# Substitutions in a Minibinder for the Single-Stranded DNA-Binding Protein of Mycobacteriales

The target is the single-stranded DNA-binding protein from Mycobacteriales.

Target sequence: MFETPITVVGRIVTDPRRRTVGDQDVVKFRMASNTRRRTDDGNWEPGDSLFVNVNCWGRLVTGVAASLKKGDAVIAVGNVHTNEYDDREGVRRSSLELRAVAVGPDLARYIAKLEKHGQSQAGPAGDADVAGPAAATDSEPEGEGLALSA

Starting minibinder: HYKINDADIILNEDGNFFVSLEVSDKSEKDAEKLMRKLEKLLKKFAKKSSSIVAVFIDLEENDEGEWLLIVAVETKDKSLSEEIMKALLKIAKQ

Here is the predicted structure of the unmutated complex.
């Protein structure tokens, strides 16, 4: 299995949109990063850009949907691949797709107050039905086994 | 023939202003023509002001075969963000 890990630091350029695929939710957003160039007169201008489509599954869905919006500065970590397809006119197109492992605000740009997952549901003893969220995702980490080796 | 799907100025948590415009068009050629006009406009703004931190412009086909033009500009100056949005909309509404 050949996964290509990537870390992208940039801004969300489309609002995160929550959609249901089968019995699972996904949140998708486009993000961009850019370089900056100094002009001949000592000013700054935007340089090259990278665009990537970020796909969030599992526990990321709730966190991203509740926390992030268009314009936010974020760090996205995950595995990237090129999605190729033929459009309706038969022209080949491609896009960079990032299957996110982690997404967070860029704290070089923010002071953040954090709310833990499940804290708003704490209190009742009715933890009786915790539905397994990620049965169909392959992106669930196996970190528990690796932690034993540390 | 295009539609303006979204036009926003957002005050980010870092104090910068994020100018956002989203336009859809059935024709790639027409969308590319609009994109080039907006690129030229944004280059002009970027040369005149060091307050522009970033410019994002991209054209992508959506799942329904429409061409989605995404424009975003990050700037430190509120009045400039309003001026940029007005200029973007003037071109996009032609």
């Amino acid at each position: 299995m050949f996964e290509t890990p990537i870390t992208v630091v940039g801004r969300i350029v489309t609002d995160p949109r929550r959609r249901t695929v089968g019995d699972q939710d996904v949140v998708k957003f486009r993000m961009a990063s850019n370089t900056r160039r100094r002009t001949d007169d000592g000013n700054w201008e935007p340089g090259d850009s990278l665009f990537v489509n970020v796909n969030c599954w599992g526990r990321l869905v709730t966190g991203v949907a509740a926390s992030l919006k268009k314009g936010d500065a974020v760090i996205a970590v995950g595995n990237v691949h090129t999605n190729e397809y033929d459009d309706r006119e038969g022209v080949r197109r491609s896009s960079l797709e990032l299957r996110a492992v982690a997404v967070g605000p860029d704290l070089a740009r923010y002071i953040a107050k954090l709310e833990k997952h499940g804290q708003s549901q704490a209190g009742p003893a009715g933890d009786a039905d915790v539905a397994g969220p990620a049965a169909a995702t392959d992106s669930e980490p196996e970190g528990e086994g690796l932690a034993l080796s540390a | 023939h295009y539609k303006i799907n979204d036009a926003d100025i957002i005050l980010n948590e870092d104090g910068n202003f994020f100018v956002s415009l989203e336009v859809s068009d059935k024709s790639e050629k027409d969308a590319e023509k609009l994109m080039r006009k907006l690129e030229k406009l944004l280059k002009k703004f970027a040369k005149k002001s060091s307050s522009i931190v970033a410019v994002f412009i991209d054209l992508e086909e959506n799942d329904e075969g429409e061409w989605l033009l995404i424009v975003a500009v990050e700037t430190k100056d509120k009045s400039l963000s309003e001026e940029i949005m007005k200029a973007l909309l003037k071109i996009a509404k032609q």

Every structure and every outcome here is computed; the rankings reflect predicted interface quality, and no experiment stands behind them.

## Glu13Gln + Phe56Leu + Glu64Ile + Ile70Leu

This mutant was a poorer predicted binder than the starting design, the first incumbent, which stayed in place. In the incumbent, loop residue Glu13 packed on target Tyr110, strand residue Phe56 covered target Val13, Ala32, Ser33, Asn34 and Phe51, and strand residue Ile70 lay against target Val13 and Thr14. Loop residue Glu64 had no steady contact. The mutant's modelled placement was too uncertain to show what replaced these contacts, so no single substitution can be blamed.

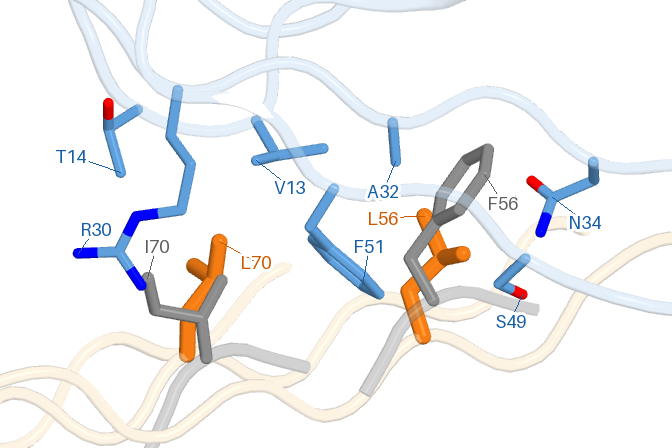
Phe56Leu and Ile70Leu near target Val13, Thr14, Asn34 and Phe51, with the old side chains gray, the new ones orange and the target's residues blue. Here and below, any dashes link polar atoms that lie close in one sampled model; only those that persist from model to model count as bonds in the text.

## Lys47Arg + Asp58Glu + Ile70Phe + Glu74Arg

The combination came out behind in the prediction, and the incumbent was kept. Helix residue Lys47 had touched nothing steadily. On the strands, Asp58 had formed a salt bridge with target Arg30, Ile70 had packed on target Val13 and Thr14, and Glu74 had paired with target Arg11 and Arg109. Arginine at 74 would put positive charge beside two target arginines, a likely handicap, though the mutant's pose was unreliable and the four changes were not separated.

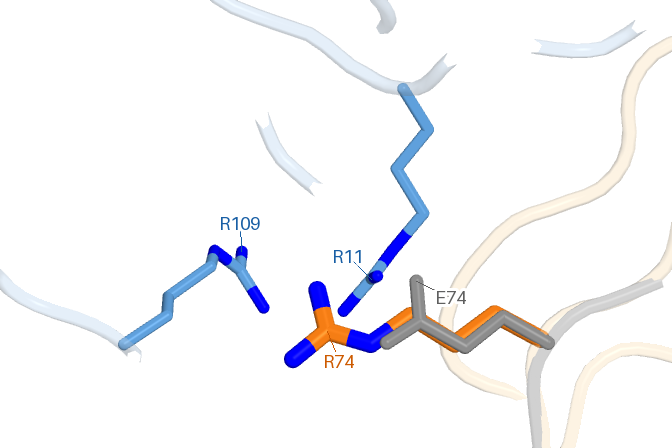
Glu74Arg beside target Arg11 and Arg109, laid onto the earlier design's pose.

## Glu28Gln + Glu74Asn

Against the incumbent, which remained, this pair was predicted to be damaging. Helix residue Glu28 had formed a salt bridge with target Arg93, and strand residue Glu74 had bridged target Arg11 and Arg109. Both replacements are polar but uncharged, so the loss of charge pairing may have contributed. No dependable pose was available to check this.

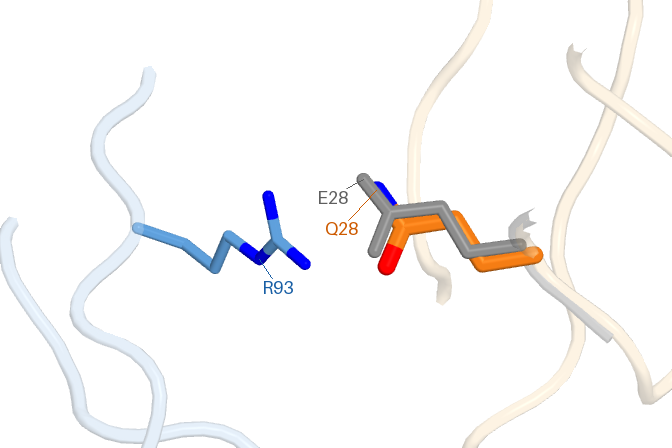
Glu28Gln beside target Arg93, laid onto the earlier design's pose.

## Glu13Arg + Asp63Glu

This mutant was a better predicted binder and became the incumbent, carrying both substitutions forward. In its loop, Glu13 had only packed on target Tyr110. Arg13 kept that contact, added a salt bridge with target Asp72 and a hydrogen bond to the backbone of target Ser67, and packed on target Lys69 despite the like charge. The new pairing with Asp72 plausibly helped. Loop residue 63 made only marginal contact either way, with target Arg19 before and target Lys28 after.

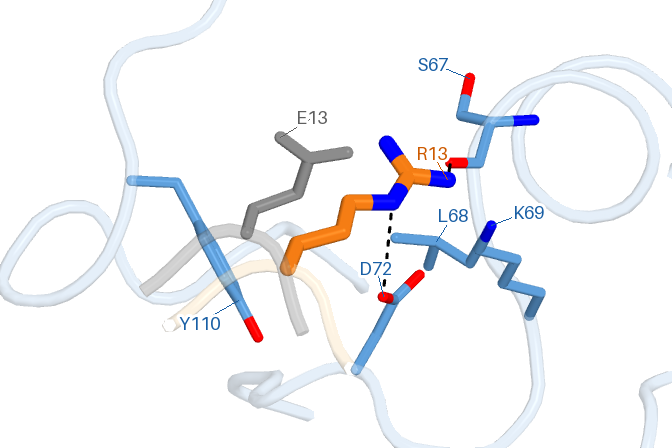
Glu13Arg near target Ser67, Lys69, Asp72 and Tyr110.

## Val53Leu + Phe56Ser + Glu60Gln + Ile70Val

All four strand substitutions were carried into a new incumbent, because the mutant came out ahead in the prediction. Ser56 gave up most of Phe56's broad packing but kept target Phe51 and gained a hydrogen bond to target Asn34. Gln60 exchanged a salt bridge with target Arg30 for a hydrogen bond, kept its bond to target Asn53, and no longer placed a negative charge near target Glu97, which may have eased repulsion. Val70 packed on target Val13 and Thr14, while residue 53 stayed at the margin near target Arg36. The individual contributions are unknown.

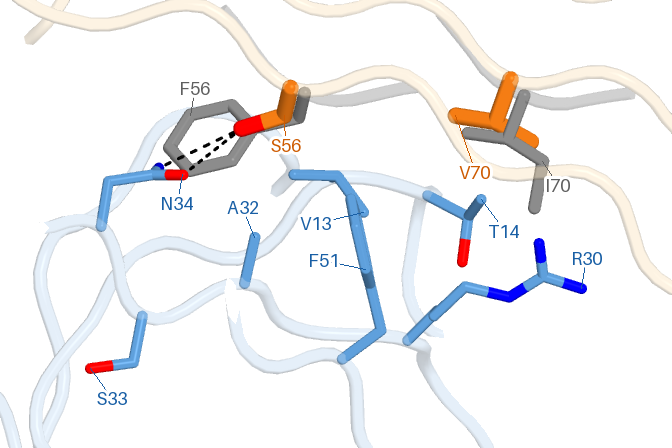
Phe56Ser and Ile70Val near target Val13, Thr14, Asn34 and Phe51.

## Ile9Val + Glu28Arg + Glu63Asp

Here too the mutant was a better predicted binder, and its three substitutions joined the incumbent. Strand residue 9 had no steady target contact before or after. In the helix, Glu28 had paired with target Arg93 but sat near the like-charged target Asp87 and Glu89; Arg28 packed on Arg93 despite their shared positive charge. In the loop, Asp63 kept a salt bridge with target Arg19 but lost the one with target Lys28. These contacts do not clearly explain the gain.

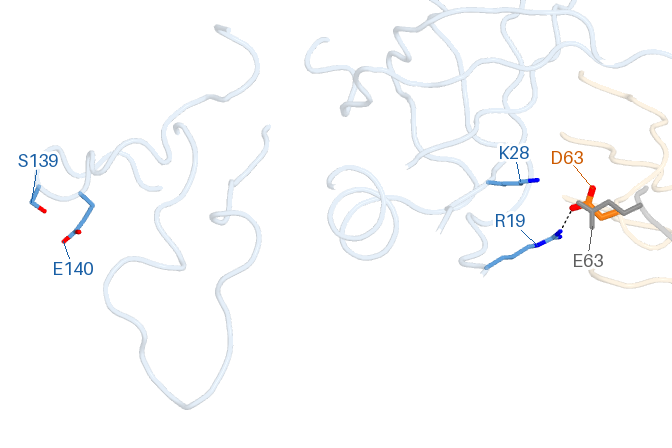
Glu63Asp near target Arg19 and Lys28.

## Ser56Ala + Glu61Asp

The pair was predicted to be strongly damaging, so the incumbent stood. Both residues lie on strand 3. Ala56 still packed on target Phe51 but lost the serine's hydrogen bond to target Asn34, as expected for a side chain without a polar group. Asp61, one carbon shorter than glutamate, still packed on target Tyr85 but lost its hydrogen bond there. Either loss might account for the large drop.

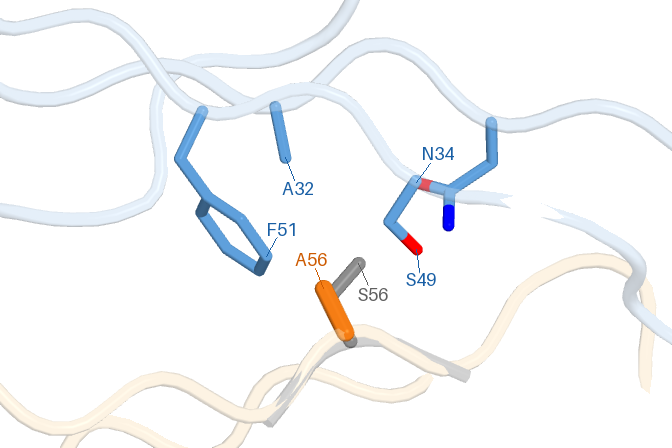
Ser56Ala near target Asn34 and Phe51.

## Arg28Tyr + Glu61Gly + Val70Phe + Glu74Arg

This was a poorer predicted binder, and nothing was carried forward. Helix residue Tyr28 lost the packing on target Arg93, and Gly61, on its strand, lost all steady contact with target Tyr85. Also on a strand, Phe70 held target Thr14 and reached target Arg30 but left target Val13. Arg74 replaced a salt bridge with like charge beside target Arg11 and Arg109, a probable source of repulsion, but the substitutions were not tested apart.

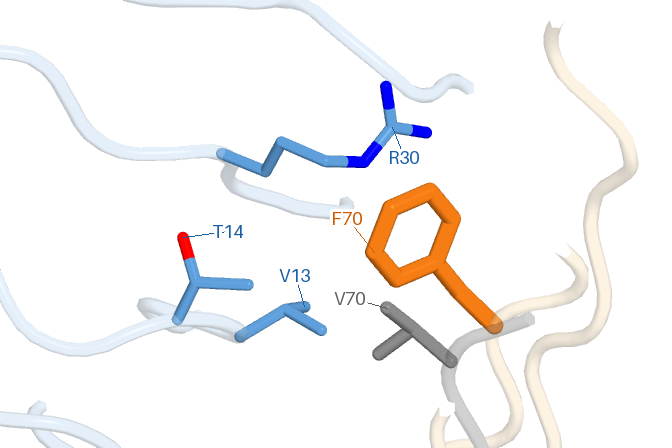
Val70Phe near target Val13, Thr14 and Arg30.

## Asp6Trp + Asp14Trp + Asp63Tyr + Glu64Gln

The mutant fell far behind in the prediction, leaving the incumbent unchanged. Three acidic residues had been paired with basic target residues: strand residue Asp6 with Lys70, and loop residues Asp14 with Arg11 and Arg109, and Asp63 with Arg19. Glu64, also in a loop, had only grazed target Arg88. Replacing three charged partners with bulky aromatics probably cost those pairings, although the new pose was too doubtful to confirm it.

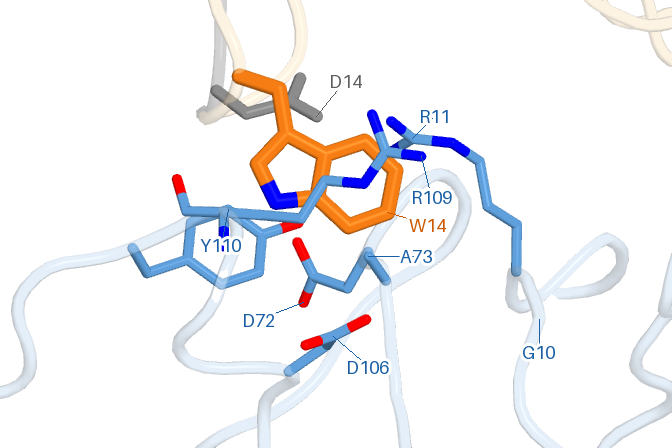
Asp14Trp near target Arg11, Arg109 and Tyr110, laid onto the earlier design's pose.

## Asp14His + Glu61Asp + Ala72Val

Predicted binding was again much poorer, and the incumbent held. Loop residue His14 still packed on target Arg109 and Tyr110, but a hydrogen bond to target Arg11 replaced the salt bridges with both arginines. Losing that negative charge may have mattered. On the strands, Asp61 this time kept its hydrogen bond to target Tyr85, and Val72 packed on target Val13 as alanine had, so neither contact explains the drop.

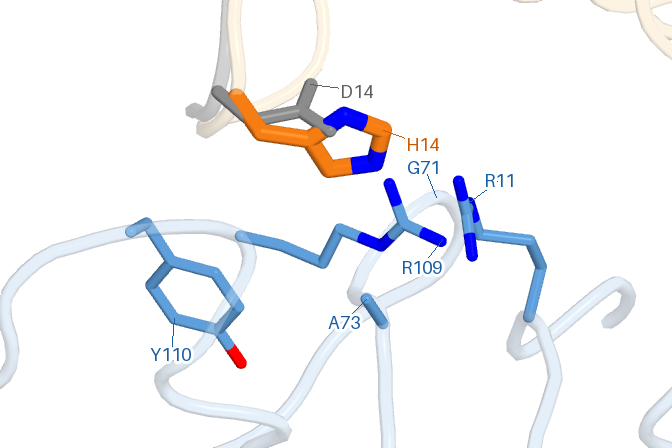
Asp14His near target Arg11, Arg109 and Tyr110.

## Arg13Glu + Arg28Glu + Gln60Glu + Val70Ile

Restoring the starting residues at these four positions was predicted to be highly damaging, and the incumbent remained. In the loop, Glu13 bridged target Arg11 but gave up the salt bridge with target Asp72 and the bond to the backbone of target Ser67. Helix residue Glu28 now faced target Asp87, where like charges may have repelled. Strand residue Glu60 regained its salt bridge with target Arg30, and Ile70 kept both of valine's contacts. Gaining salt bridges was evidently not enough.

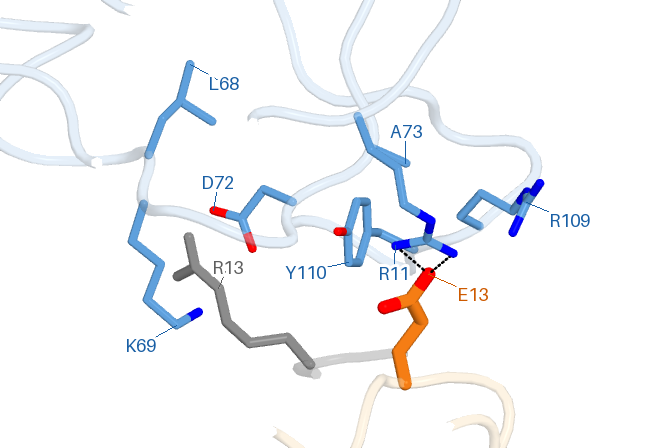
Arg13Glu near target Arg11, Lys69, Asp72 and Tyr110.

## Asn12Asp + Ser20Trp

With these two strand substitutions, the mutant came out far behind the incumbent, which was retained. Asn12 had hydrogen-bonded to the backbone of target Gly71; Asp12 instead bridged target Arg11 and bonded to target Tyr110, but lay close to the like-charged target Asp72. Trp20 packed on target Val13, Thr14 and Lys70, yet lost serine's hydrogen bond to Lys70. The bulk of tryptophan may also have disturbed its neighbors, since Phe18 lost packing on Val13 and Lys70.

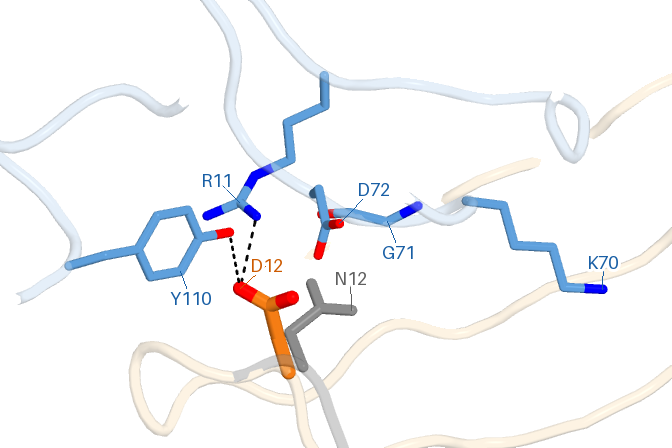
Asn12Asp near target Arg11, Gly71, Asp72 and Tyr110.

## Ser20Ile + Ala54Phe + Ala72Lys

These strand substitutions made a far poorer predicted binder, so the incumbent continued. Ile20 still packed on target Lys70 but could not keep serine's hydrogen bond. Phe54 extended packing from target Asn34 to target Thr35 and Arg36, and Lys72 added contacts with target Arg11 and Asn34. More contacts did not mean a better prediction; lysine's positive charge beside Arg11 is one plausible cost.

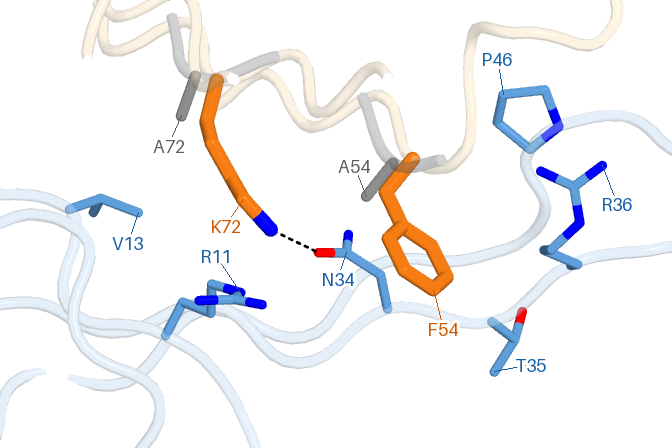
Ala54Phe and Ala72Lys near target Arg11, Val13, Asn34 and Arg36.

## Ser56Ala + Gln60Glu

Both strand substitutions had appeared before in other company, and together they were predicted to be severely damaging. The incumbent stayed. Ala56 again lost the hydrogen bond to target Asn34 while holding target Phe51. Glu60 formed a salt bridge with target Arg30 and kept its bond to target Asn53, but returned a negative charge to the vicinity of target Glu97, a likely penalty.

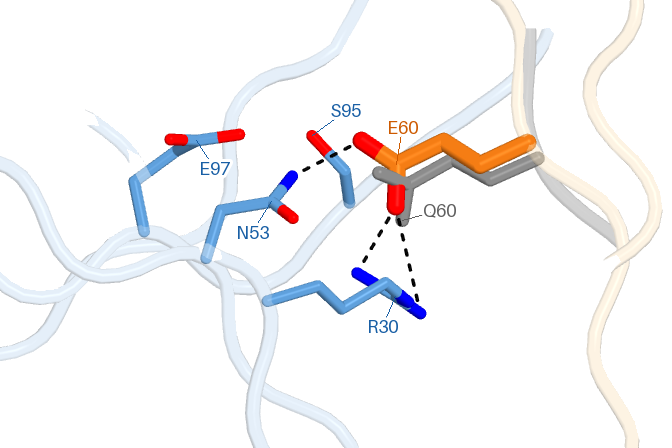
Gln60Glu near target Arg30, Asn53 and Glu97.

## Asp6Asn + Leu53Phe + Glu74Met

This mutant, with three strand substitutions, was predicted to be tolerated, ranking about level with the incumbent, which was not replaced. Asn6 exchanged a salt bridge with target Lys70 for a hydrogen bond. Phe53 remained marginal near target Arg36 and Pro46. Met74 lost the salt bridges with target Arg11 and Arg109 but still packed on Arg11, which may have softened the loss of charge.

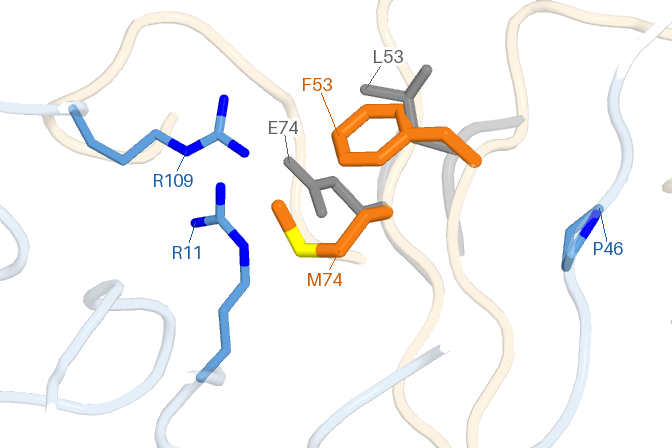
Glu74Met and Leu53Phe near target Arg11, Pro46 and Arg109.

## Asp6Val + Val55Ile

The pair was predicted to be advantageous, and both strand substitutions entered the new incumbent. Val6 barely contacted target Lys70, having lost aspartate's salt bridge, but the binder's Asp8 now paired with that lysine, which may have compensated. Ile55 kept its packing on target Pro46, while the hydrogen bond from its backbone to target Ser49 disappeared. The contacts do not show which substitution brought the gain.

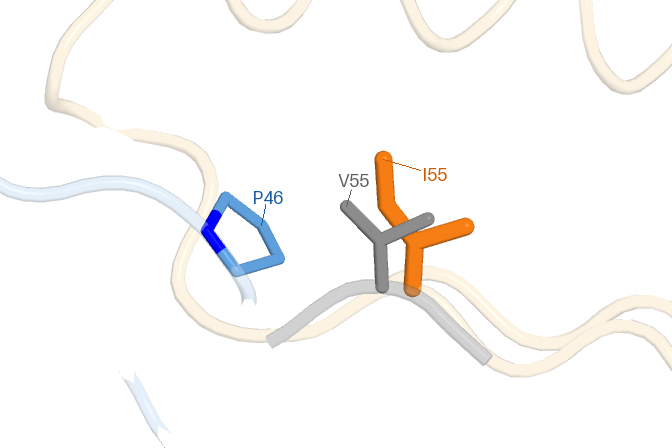
Val55Ile near target Pro46.

## Phe18Pro + Lys26Gln + Leu53Met

The prediction placed this mutant far behind the incumbent, which was kept. Strand residue Phe18 had packed on target Val13, Lys70 and Gly71. Loop residue Lys26 had no steady contact, and strand residue Leu53 had hydrogen-bonded through its backbone to target Arg36. Proline lacks phenylalanine's aromatic ring and fits poorly within strands, a plausible cause, though the mutant's pose was unreliable.

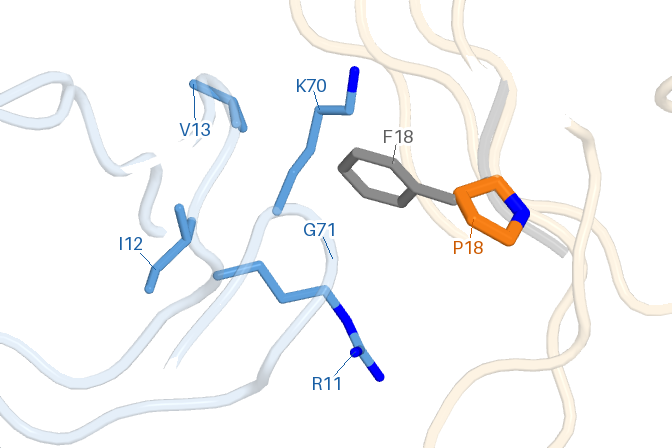
Phe18Pro near target Val13, Lys70 and Gly71, laid onto the earlier design's pose.

## Arg28Tyr + Leu53Phe + Asp58Pro + Glu74Gly

Predicted binding was much poorer for this mutant, and the incumbent was left unchanged. Helix residue Tyr28 still packed on target Arg93. On the strands, Phe53 moved to target Arg11, Pro58 kept target Phe51 but lost aspartate's salt bridge with target Arg30, and Gly74 lost all steady contact with Arg11. Removing two acidic side chains from beside target arginines probably contributed.

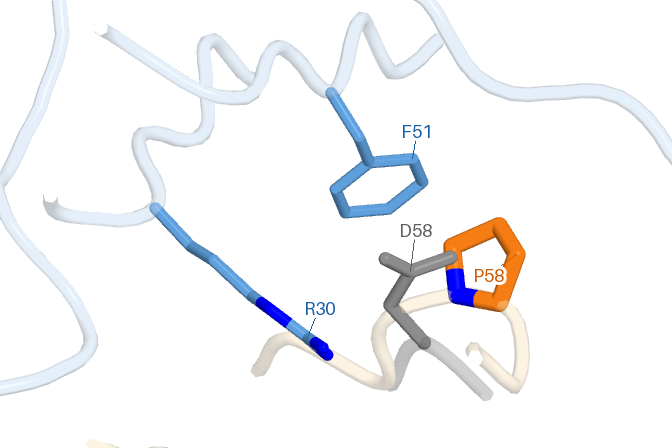
Asp58Pro near target Arg30 and Phe51.

## The final design

The overall best was the incumbent formed by Asp6Val + Val55Ile on top of the earlier accepted substitutions. It was a far better predicted binder than the starting design.

Final sequence: HYKINVADVILNRDGNFFVSLEVSDKSRKDAEKLMRKLEKLLKKFAKKSSSILAISIDLQENDEGEWLLVVAVETKDKSLSEEIMKALLKIAKQ

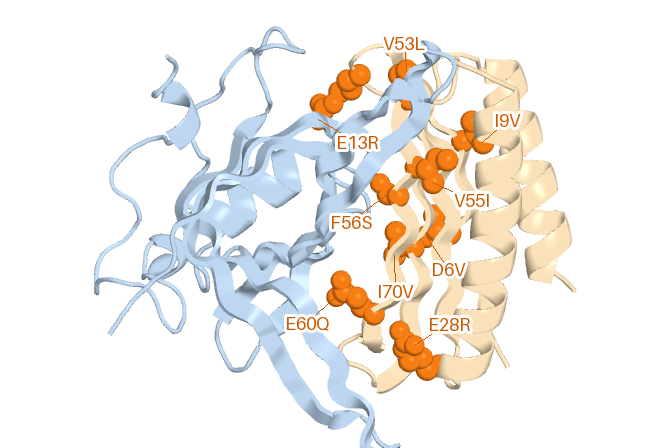
The whole final complex, with the target pale blue, the binder pale orange and the side chains that differ from the start shown as orange spheres.

## What this target wants from a binder

The predictions favor acidic side chains facing the target's basic patches: Asp8 toward Lys70, Asp14 and Glu74 toward Arg11, Asp58 toward Arg30, and Asp63 toward Arg19 and Lys28. The rule has limits. Methionine at 74 was tolerated in company, and valine at 6 was accepted once Asp8 held Lys70. Arginine suited position 13, where it met target Asp72, and position 28, for reasons the contacts leave unclear.

Small polar residues are favored where they hydrogen-bond: Asn12 to target Gly71, Ser20 to Lys70, Ser56 to Asn34, and Gln60 to Asn53. Glu61 belongs beside target Tyr85; neither aspartate nor glycine did well there, always with other changes. For packing, the predictions favor Phe18, Ala54, Ile55, Val70 and Ala72, with modest side chains at the last four.

What to avoid is positive charge at 74, negative charge at 60 near target Glu97, and bulky replacements for small residues at 20 and 54. Extra contacts alone are a poor guide. Since every mutant combined substitutions, these preferences remain predictions about positions, not proven effects of single residues.